# Side-chain replacements in a nanobody designed against an ABM domain-containing protein

Target, an ABM domain-containing protein from Actinomycetota (possibly a single domain of it): MVITAIFEAKPGKADQLRKELENGARQSWQEAGVLSYAVHELSDKPGVFMNIEVYRDEDAFKSHLDSPHVKAFLGMLDDLLANPLTVYQARALFAGENPKSSI

Starting nanobody (VHH), numbered sequentially along the chain: QVQLQESGGGLVQAGGSLRLSCTTSGRLGFFYYVSWFRQAPGEEREFVGAISSDGDNTYYADSVKGRFTISRDNAKNTFYLQMNSLKTEDTAVYYCAAGFSGGRVSRPRRYSYWGQGTQVTVSS

Backbone model:
Amino acid sequence: MVITAIFEAKPGKADQLRKELENGARQSWQEAGVLSYAVHELSDKPGVFMNIEVYRDEDAFKSHLDSPHVKAFLGMLDDLLANPLTVYQARALFAGENPKSSI
Amino acid sequence: QVQLQESGGGLVQAGGSLRLSCTTSGRLGFFYYVSWFRQAPGEEREFVGAISSDGDNTYYADSVKGRFTISRDNAKNTFYLQMNSLKTEDTAVYYCAAGFSGGRVSRPRRYSYWGQGTQVTVSS
Repeated sequence: MVITAIFEAKPGKADQLRKELENGARQSWQEAGVLSYAVHELSDKPGVFMNIEVYRDEDAFKSHLDSPHVKAFLGMLDDLLANPLTVYQARALFAGENPKSSI
Repeated sequence: QVQLQESGGGLVQAGGSLRLSCTTSGRLGFFYYVSWFRQAPGEEREFVGAISSDGDNTYYADSVKGRFTISRDNAKNTFYLQMNSLKTEDTAVYYCAAGFSGGRVSRPRRYSYWGQGTQVTVSS
């Protein structure tokens, strides 16, 4: 199961948001149900970040959202984000057909 | 993107009932809340109530608690606001909204998707 999340920092909050995203990634890498967790900053929009996340299944994503570190991070978002968090849930198409078909 | 469409607004006498519907363009993920907000002219948007997309949790503003009920029909991708014992102060444009629930359901800033609103007018 693939999750794409987009975070747009408030003016002056980009460095803080980047640090919190790093902290979140380091903790997410310890979760067995997290198969991939990659943080990106948009090349043409500094302070806008995009996570590409792969979970074993929907229950793994529920467990991730229920974890203390994710709850703490989500609690900061009113102070950090200029706009509401955007989250897309997707299924992988053509996964496993080629080494390049998986992220 | 998720699209939301409200319906069911209209004119109703005080003490009456009305049911609003909010249809989503597709099934929302479990991590979304659907909420109703209302806005009277010259006022800020006021939280009315929220329901989790799985239906397990509901929340209501004190001003509507006991009179309004939020429910859902997953087969139709539709959420409902049943409004009973309506008062003239319930007159407003009613909006449904959907957002990722990681904090306070009463905050409009938490909602990424909004309907265009439906007018409810309660006459005395």

All structures and outcomes described here were computed from a model, and none was verified by measurement.

## Trial 1

The starting binder received F30->Y + F31->Q + F100->Y + R107->M. In CDR1, F30 had rested against target E58, F61, K62 and L65, and F31 against target F61, V87 and Q89. In CDR3, F100 had contacted target L65, L74, L85 and V87, while R107 formed a salt bridge with target D78.

The variant ranked lower, and the starting design remained the current lead. No reliable binding mode emerged. Added polarity on a largely hydrophobic surface, or loss of the charge pair, may have contributed.

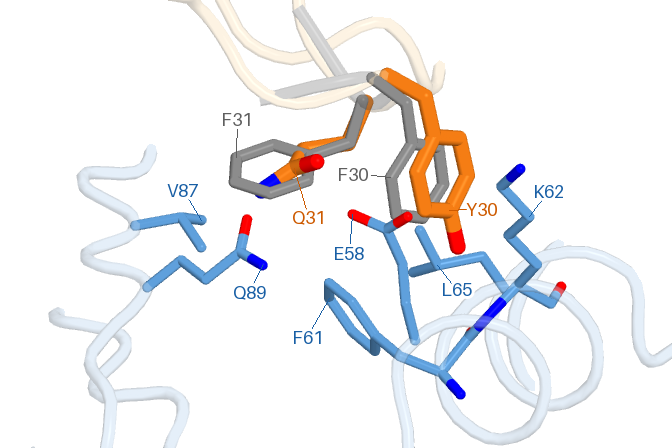
F30->Y + F31->Q laid onto the earlier pose near target F61, L65 and V87, with old side chains gray, new ones orange and target residues blue. Only one of the repeated predictions is pictured each time, with dashes for its possible hydrogen bonds; the discussion ignores those that don't recur across predictions.

## Trial 2

D54->I replaced a binder CDR2 aspartate that had no persistent contact with the target. The replacement was predicted to be deleterious and was dropped. The variant could not be placed with confidence, and the contacts did not explain the decline.

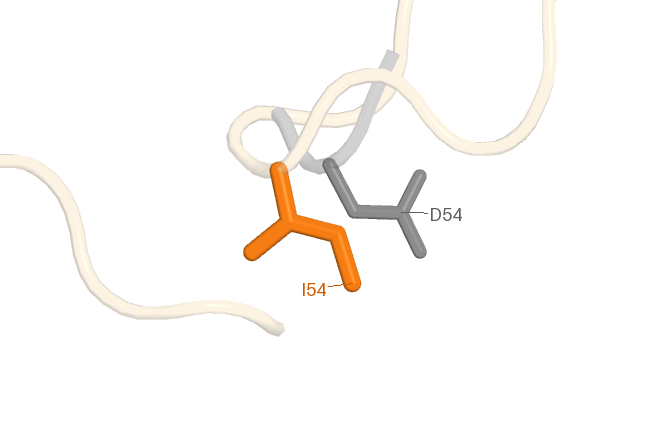
D54->I, with no target residue near enough to be drawn.

## Trial 3

F30->L + R107->Y + R109->K + Y111->I altered two binder loops. F30 had lain along the target helix bearing F61, and R107 had paired with target D78. R109 had hydrogen-bonded to the target backbone at D78 and L81, near the like charge of target K10, and Y111 had grazed target P84.

This design was a poorer predicted binder than the current lead and was set aside. Its position was uncertain. Tyrosine cannot preserve a salt bridge, and lysine offers fewer hydrogen-bond donors than arginine, but neither change was isolated.

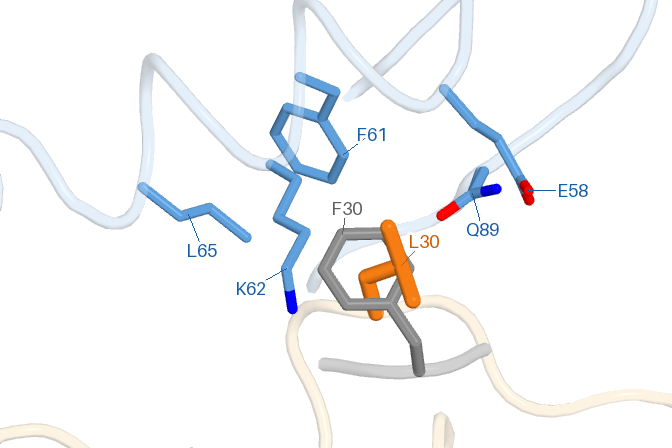
F30->L beside target E58, F61, K62 and L65.

## Trial 4

R110->M + S112->N changed the binder's CDR3, where R110 had formed a salt bridge with target D78 and S112 had lightly touched target P84 and L85. The pair ranked higher and became the current lead.

M110 lay against target D78, N112 hydrogen-bonded to the backbone of target L85, and binder R109 gained a salt bridge with D78. Asparagine's longer reach probably allowed the backbone bond, and removing one of three clustered arginines may have eased charge crowding. Either replacement could have produced the gain.

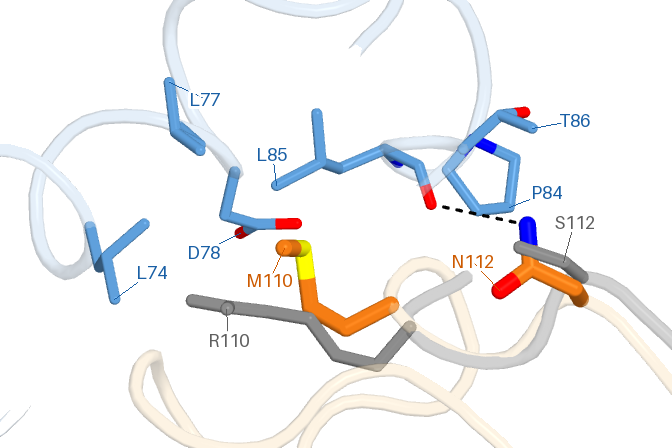
R110->M + S112->N with target L77, D78, P84 and L85.

## Trial 5

The binder next received F100->W + G102->L + R107->S + R109->L. F100 had occupied the hydrophobic patch around target L74, which G102 had brushed, and both arginines had formed salt bridges with target D78.

The combination was predicted to destabilize the complex greatly and was discarded. No dependable pose was found. Losing both salt bridges was a plausible cause, as was crowding by the larger residues at 100 and 102.

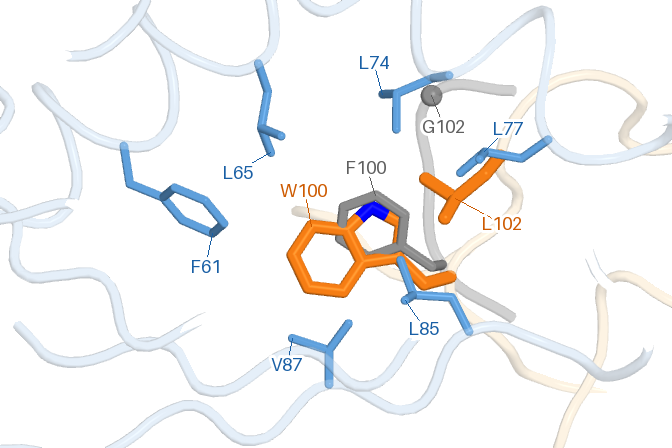
F100->W + G102->L near target L65, L74, L85 and V87.

## Trial 6

In F31->L + R109->H, the binder's phenylalanine had contacted target F61, V87 and Q89, and its arginine had engaged target D78 and the L81 backbone. The variant ranked far below the current lead, which was kept.

The binding geometry was unresolved. Leucine offers less surface than phenylalanine, and the shorter, mostly neutral histidine probably could not reproduce arginine's interactions.

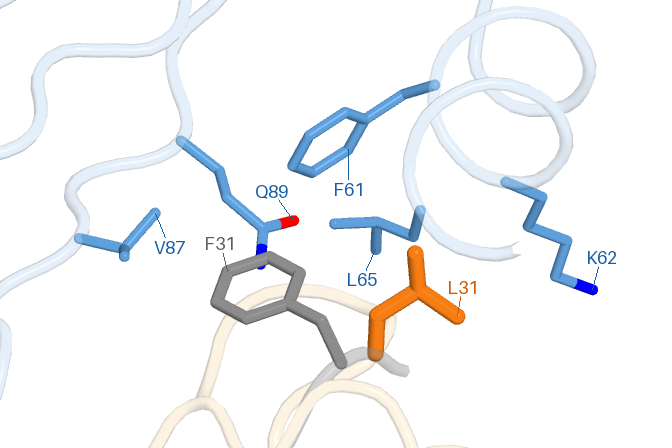
F31->L among target F61, L65, V87 and Q89.

## Trial 7

D54->I was tried again, now in the binder carrying M110 and N112, where D54 marginally contacted target K62. The replacement was predicted to be neutral and was not adopted.

I54 made no lasting contact, consistent with a peripheral position. The contrast with trial 2 suggested that its effect depended on the surrounding sequence.

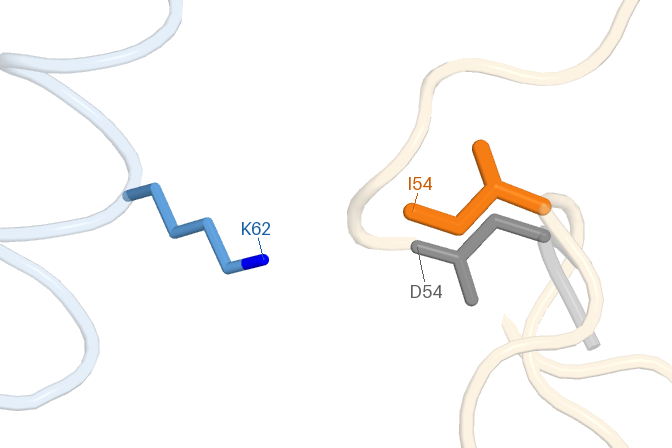
D54->I next to target K62.

## Trial 8

F31->S + R109->A + M110->I + N112->F replaced four of the binder's interface residues. F31 had lain against target F61, V87 and Q89, R109 and M110 had met target D78, and N112 had bonded to the target L85 backbone.

By the score, the result was far inferior, and the current lead stood. The model gave no trustworthy arrangement. Removing an aromatic contact together with side chains that bonded to the target backbone probably weakened the predicted hold of both loops.

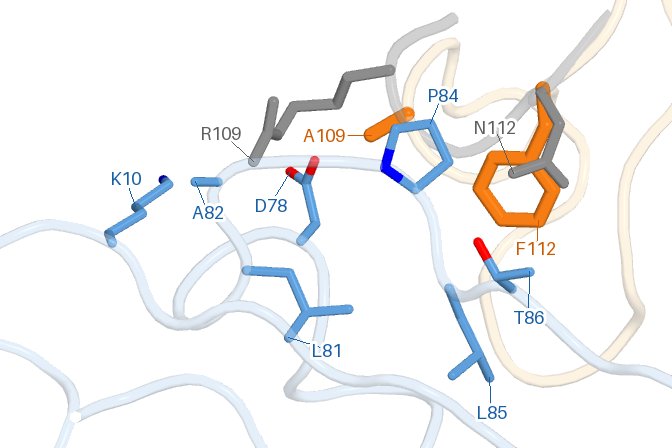
R109->A + N112->F laid onto the earlier pose, with target K10, D78, L81 and L85.

## Trial 9

F31->W + R104->K exchanged the binder ring contacting target F61, V87 and Q89, and an arginine hydrogen-bonded to the target G75 backbone. The ranking was essentially unchanged, and neither replacement was carried forward.

W31 kept the same partners, whereas K104 only skimmed G75. Position 31 apparently accepted a larger aromatic ring and the G75 bond seemed dispensable, although opposing effects could have cancelled.

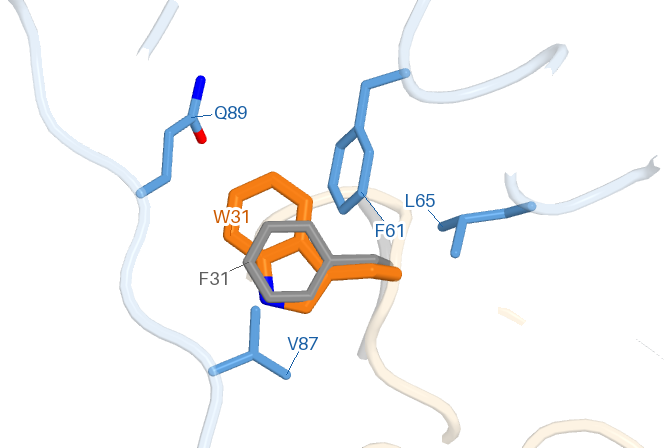
F31->W with target F61, L65, V87 and Q89.

## Trial 10

F31->I alone replaced the binder ring lying against target F61, V87 and Q89. It yielded a poorer predicted binder, so F31 stayed.

The variant had no well-defined placement. Hydrophobicity alone seemed insufficient here, perhaps because a short, β-branched side chain could not cover the surface spanned by a flat ring.

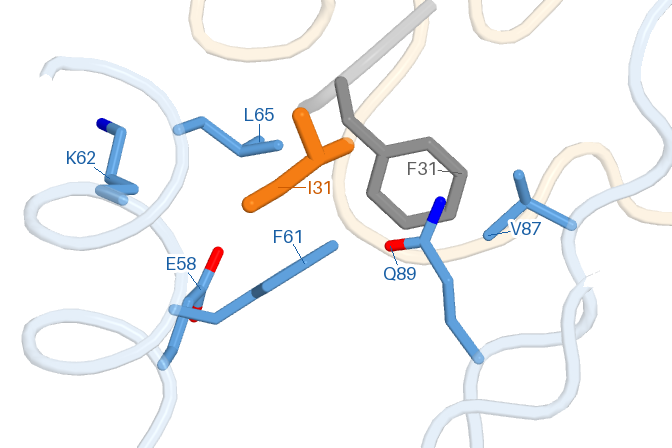
F31->I near target F61, L65, V87 and Q89.

## Trial 11

G29->P + D54->I + S101->P + R104->S spanned all three binder CDRs. G29 and S101 had lacked consistent contacts, D54 had grazed target K62, and R104 had bonded to the target G75 backbone. The design ranked far higher and became the current lead.

The new residues touched little: P29 brushed target Q89, S104 brushed target D78, and I54 and P101 had no regular partners. Elsewhere, binder F31 gained contacts with target I3 and L65, and binder R109 gained a hydrogen bond to the target A82 backbone. Proline restricts backbone motion, so P29 and P101 may have held the neighbouring phenylalanines in favorable positions, though no single replacement could be credited.

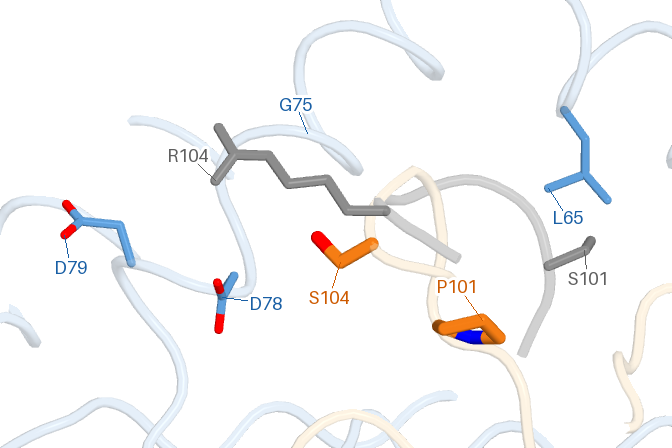
R104->S + S101->P with target L65, G75, D78 and D79.

## Trial 12

F31->L was made alone, at a binder position that now contacted target I3, F61, L65, V87 and Q89. It was predicted to be strongly deleterious and was not retained.

L31 still lay against L65 and made a backbone hydrogen bond with Q89, and binder P29 settled against Q89. However, binder F30 lost target F61 and K62, and binder Y32 lost its hydrogen bond to the target V87 backbone. The ring at 31 therefore appeared to position the neighbouring CDR1 residues as well as making its own contacts.

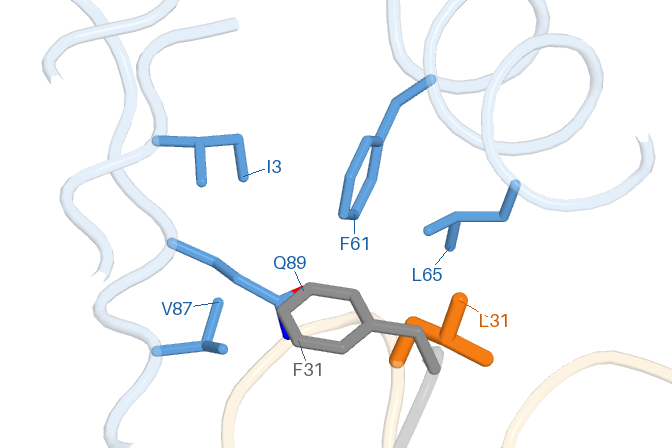
F31->L with target I3, F61, L65, V87 and Q89.

## Trial 13

G102->R + S104->R + R107->K + N112->R modified the binder's CDR3. G102 and S104 had lightly touched target L74 and D78, respectively, R107 had paired with D78, and N112 had hydrogen-bonded to target T86 and the L85 backbone.

A far poorer predicted binder resulted, leaving the current lead in place. Its orientation was uncertain. Despite the acidic D78 nearby, bulky cations probably suited this leucine-rich surface poorly.

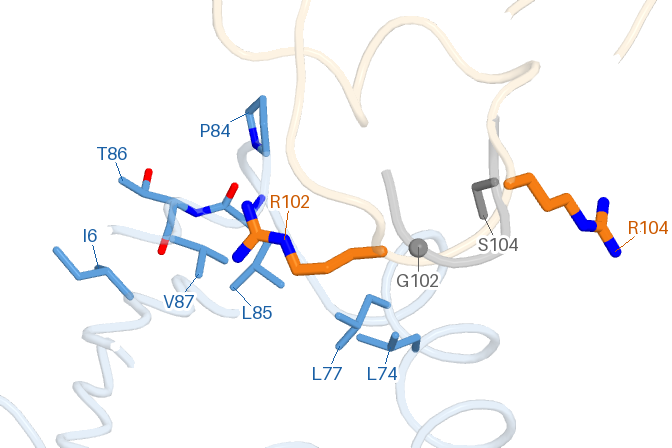
G102->R + S104->R laid onto the earlier pose, near target L74, L77, L85 and V87.

## Trial 14

F31->G + F100->L replaced two binder rings that shared target L65 and V87. F31 had also reached target I3, F61 and Q89, and F100 target L74 and L85. The pair ranked far lower and was dropped.

G31 and L100 made only glancing contacts. Binder F30 gained a backbone hydrogen bond with target Q89, binder N112 met target P84, and binder Y32 leaned on target V87 but lost its bond there. These adjustments apparently could not offset the lost aromatic surface.

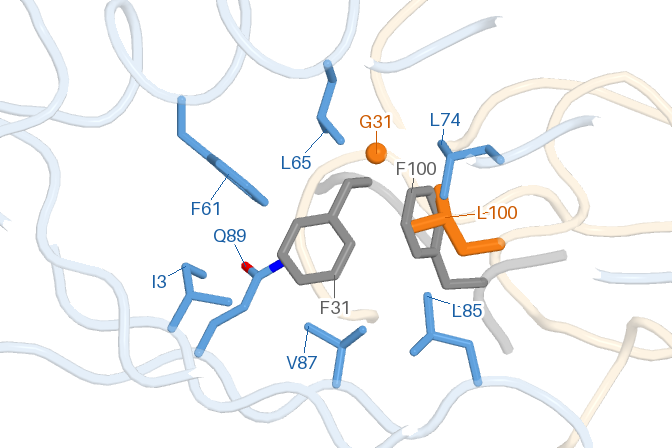
F31->G + F100->L with target F61, L65, L74, L85 and V87.

## Trial 15

F30->Y + F31->M + Y32->N + F100->I changed four binder aromatics. F30 had contacted target E58, F61 and K62, F31 and F100 had covered the patch around target L65, and Y32 had bonded to the target V87 backbone.

The set was predicted to destabilize the complex severely and was rejected. No credible pose remained, possibly because the new side chains no longer matched the shape of that patch.

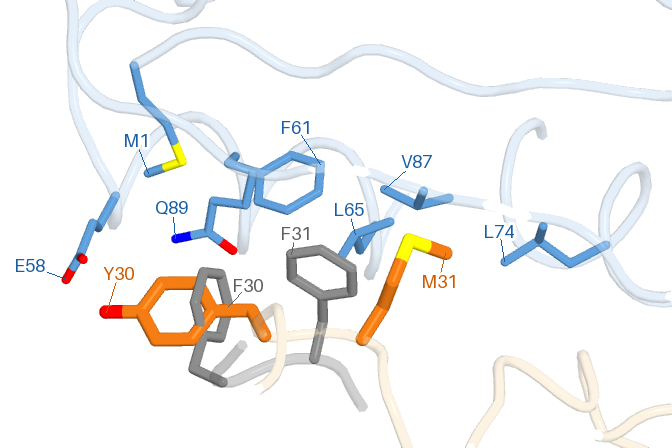
F30->Y + F31->M near target E58, F61, L65 and V87.

## Trial 16

F30->Q + M110->K replaced a binder ring contacting target E58, F61 and K62, and a methionine contacting target L77 and D78. The current lead proved far superior by the score and was kept.

The variant could not be reliably positioned. Both sites had lost nonpolar character, and lysine may have restored the charge crowding suspected in trial 4.

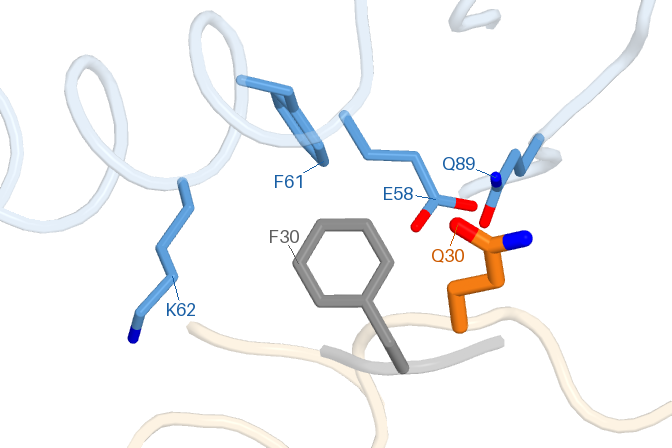
F30->Q laid onto the earlier pose, beside target E58, F61, K62 and Q89.

## Trial 17

G103->L replaced a binder CDR3 glycine that had only grazed target L74. The replacement was predicted to be beneficial, and the variant became the current lead.

L103 rested against target L74 and G75, and binder F30 gained contact with target M1. Leucine probably covered exposed nonpolar surface on the helix, where G75, lacking a side chain, left room for it.

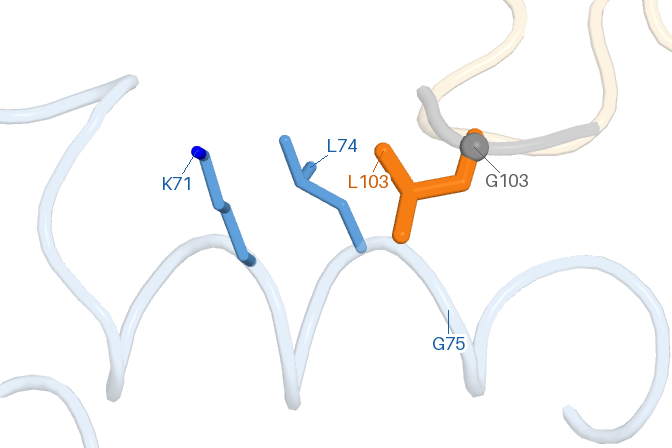
G103->L with target K71, L74 and G75.

## Trial 18

F30->Y + L103->F enlarged two binder side chains. F30 had contacted target M1, E58, F61, K62 and Q89, and L103 target L74 and G75. The variant ranked far lower and was not adopted.

Y30 stayed against E58, F61 and K62 and hydrogen-bonded to the backbone of E58 and K62, but lost M1 and Q89. F103 left L74 and G75 for target K71. The new hydrogen bonds apparently did not compensate for the displaced packing, although either replacement could have dominated.

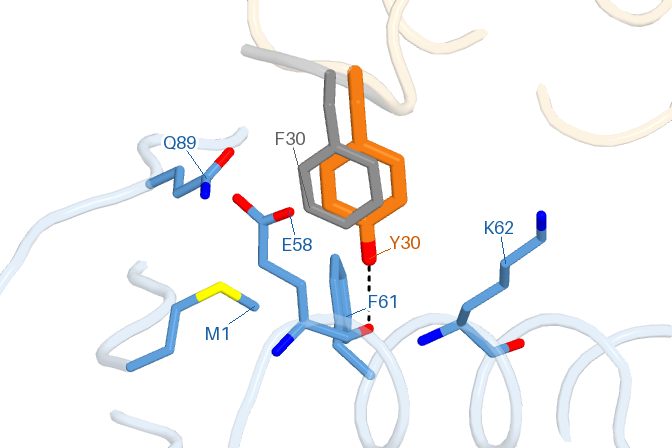
F30->Y with target M1, E58, F61, K62 and Q89.

## Final design and predicted preferences

The best design came from trial 17 and carried G29->P + D54->I + S101->P + G103->L + R104->S + R110->M + S112->N. It ranked far higher than the start, and its interface was confidently predicted.

Final sequence: QVQLQESGGGLVQAGGSLRLSCTTSGRLPFFYYVSWFRQAPGEEREFVGAISSIGDNTYYADSVKGRFTISRDNAKNTFYLQMNSLKTEDTAVYYCAAGFPGLSVSRPRMYNYWGQGTQVTVSS

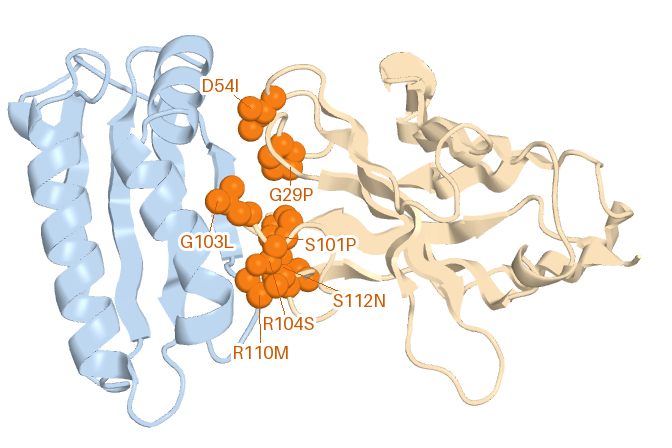
The final complex, with the target pale blue, the binder pale orange and side chains differing from the start as orange spheres.

The predictions favored phenylalanines at binder positions 30, 31 and 100, covering the target surface around F61, L65, L74 and V87, extended by leucine at 103. The evidence for a ring was clearest at 31, where tryptophan appeared tolerated but leucine and isoleucine were not. Positions 30 and 100 were changed only in combinations.

Around this core, the favored design used binder Y32, R109 and N112 to hydrogen-bond to the target backbone, and R107 and R109 to pair with target D78, beside an uncharged M110. Prolines at binder positions 29 and 101 accompanied the largest gain. Designs fared worse in the predictions when they included smaller or more polar residues in the aromatic core, gave up R107 or R109, or added positive charge to CDR3.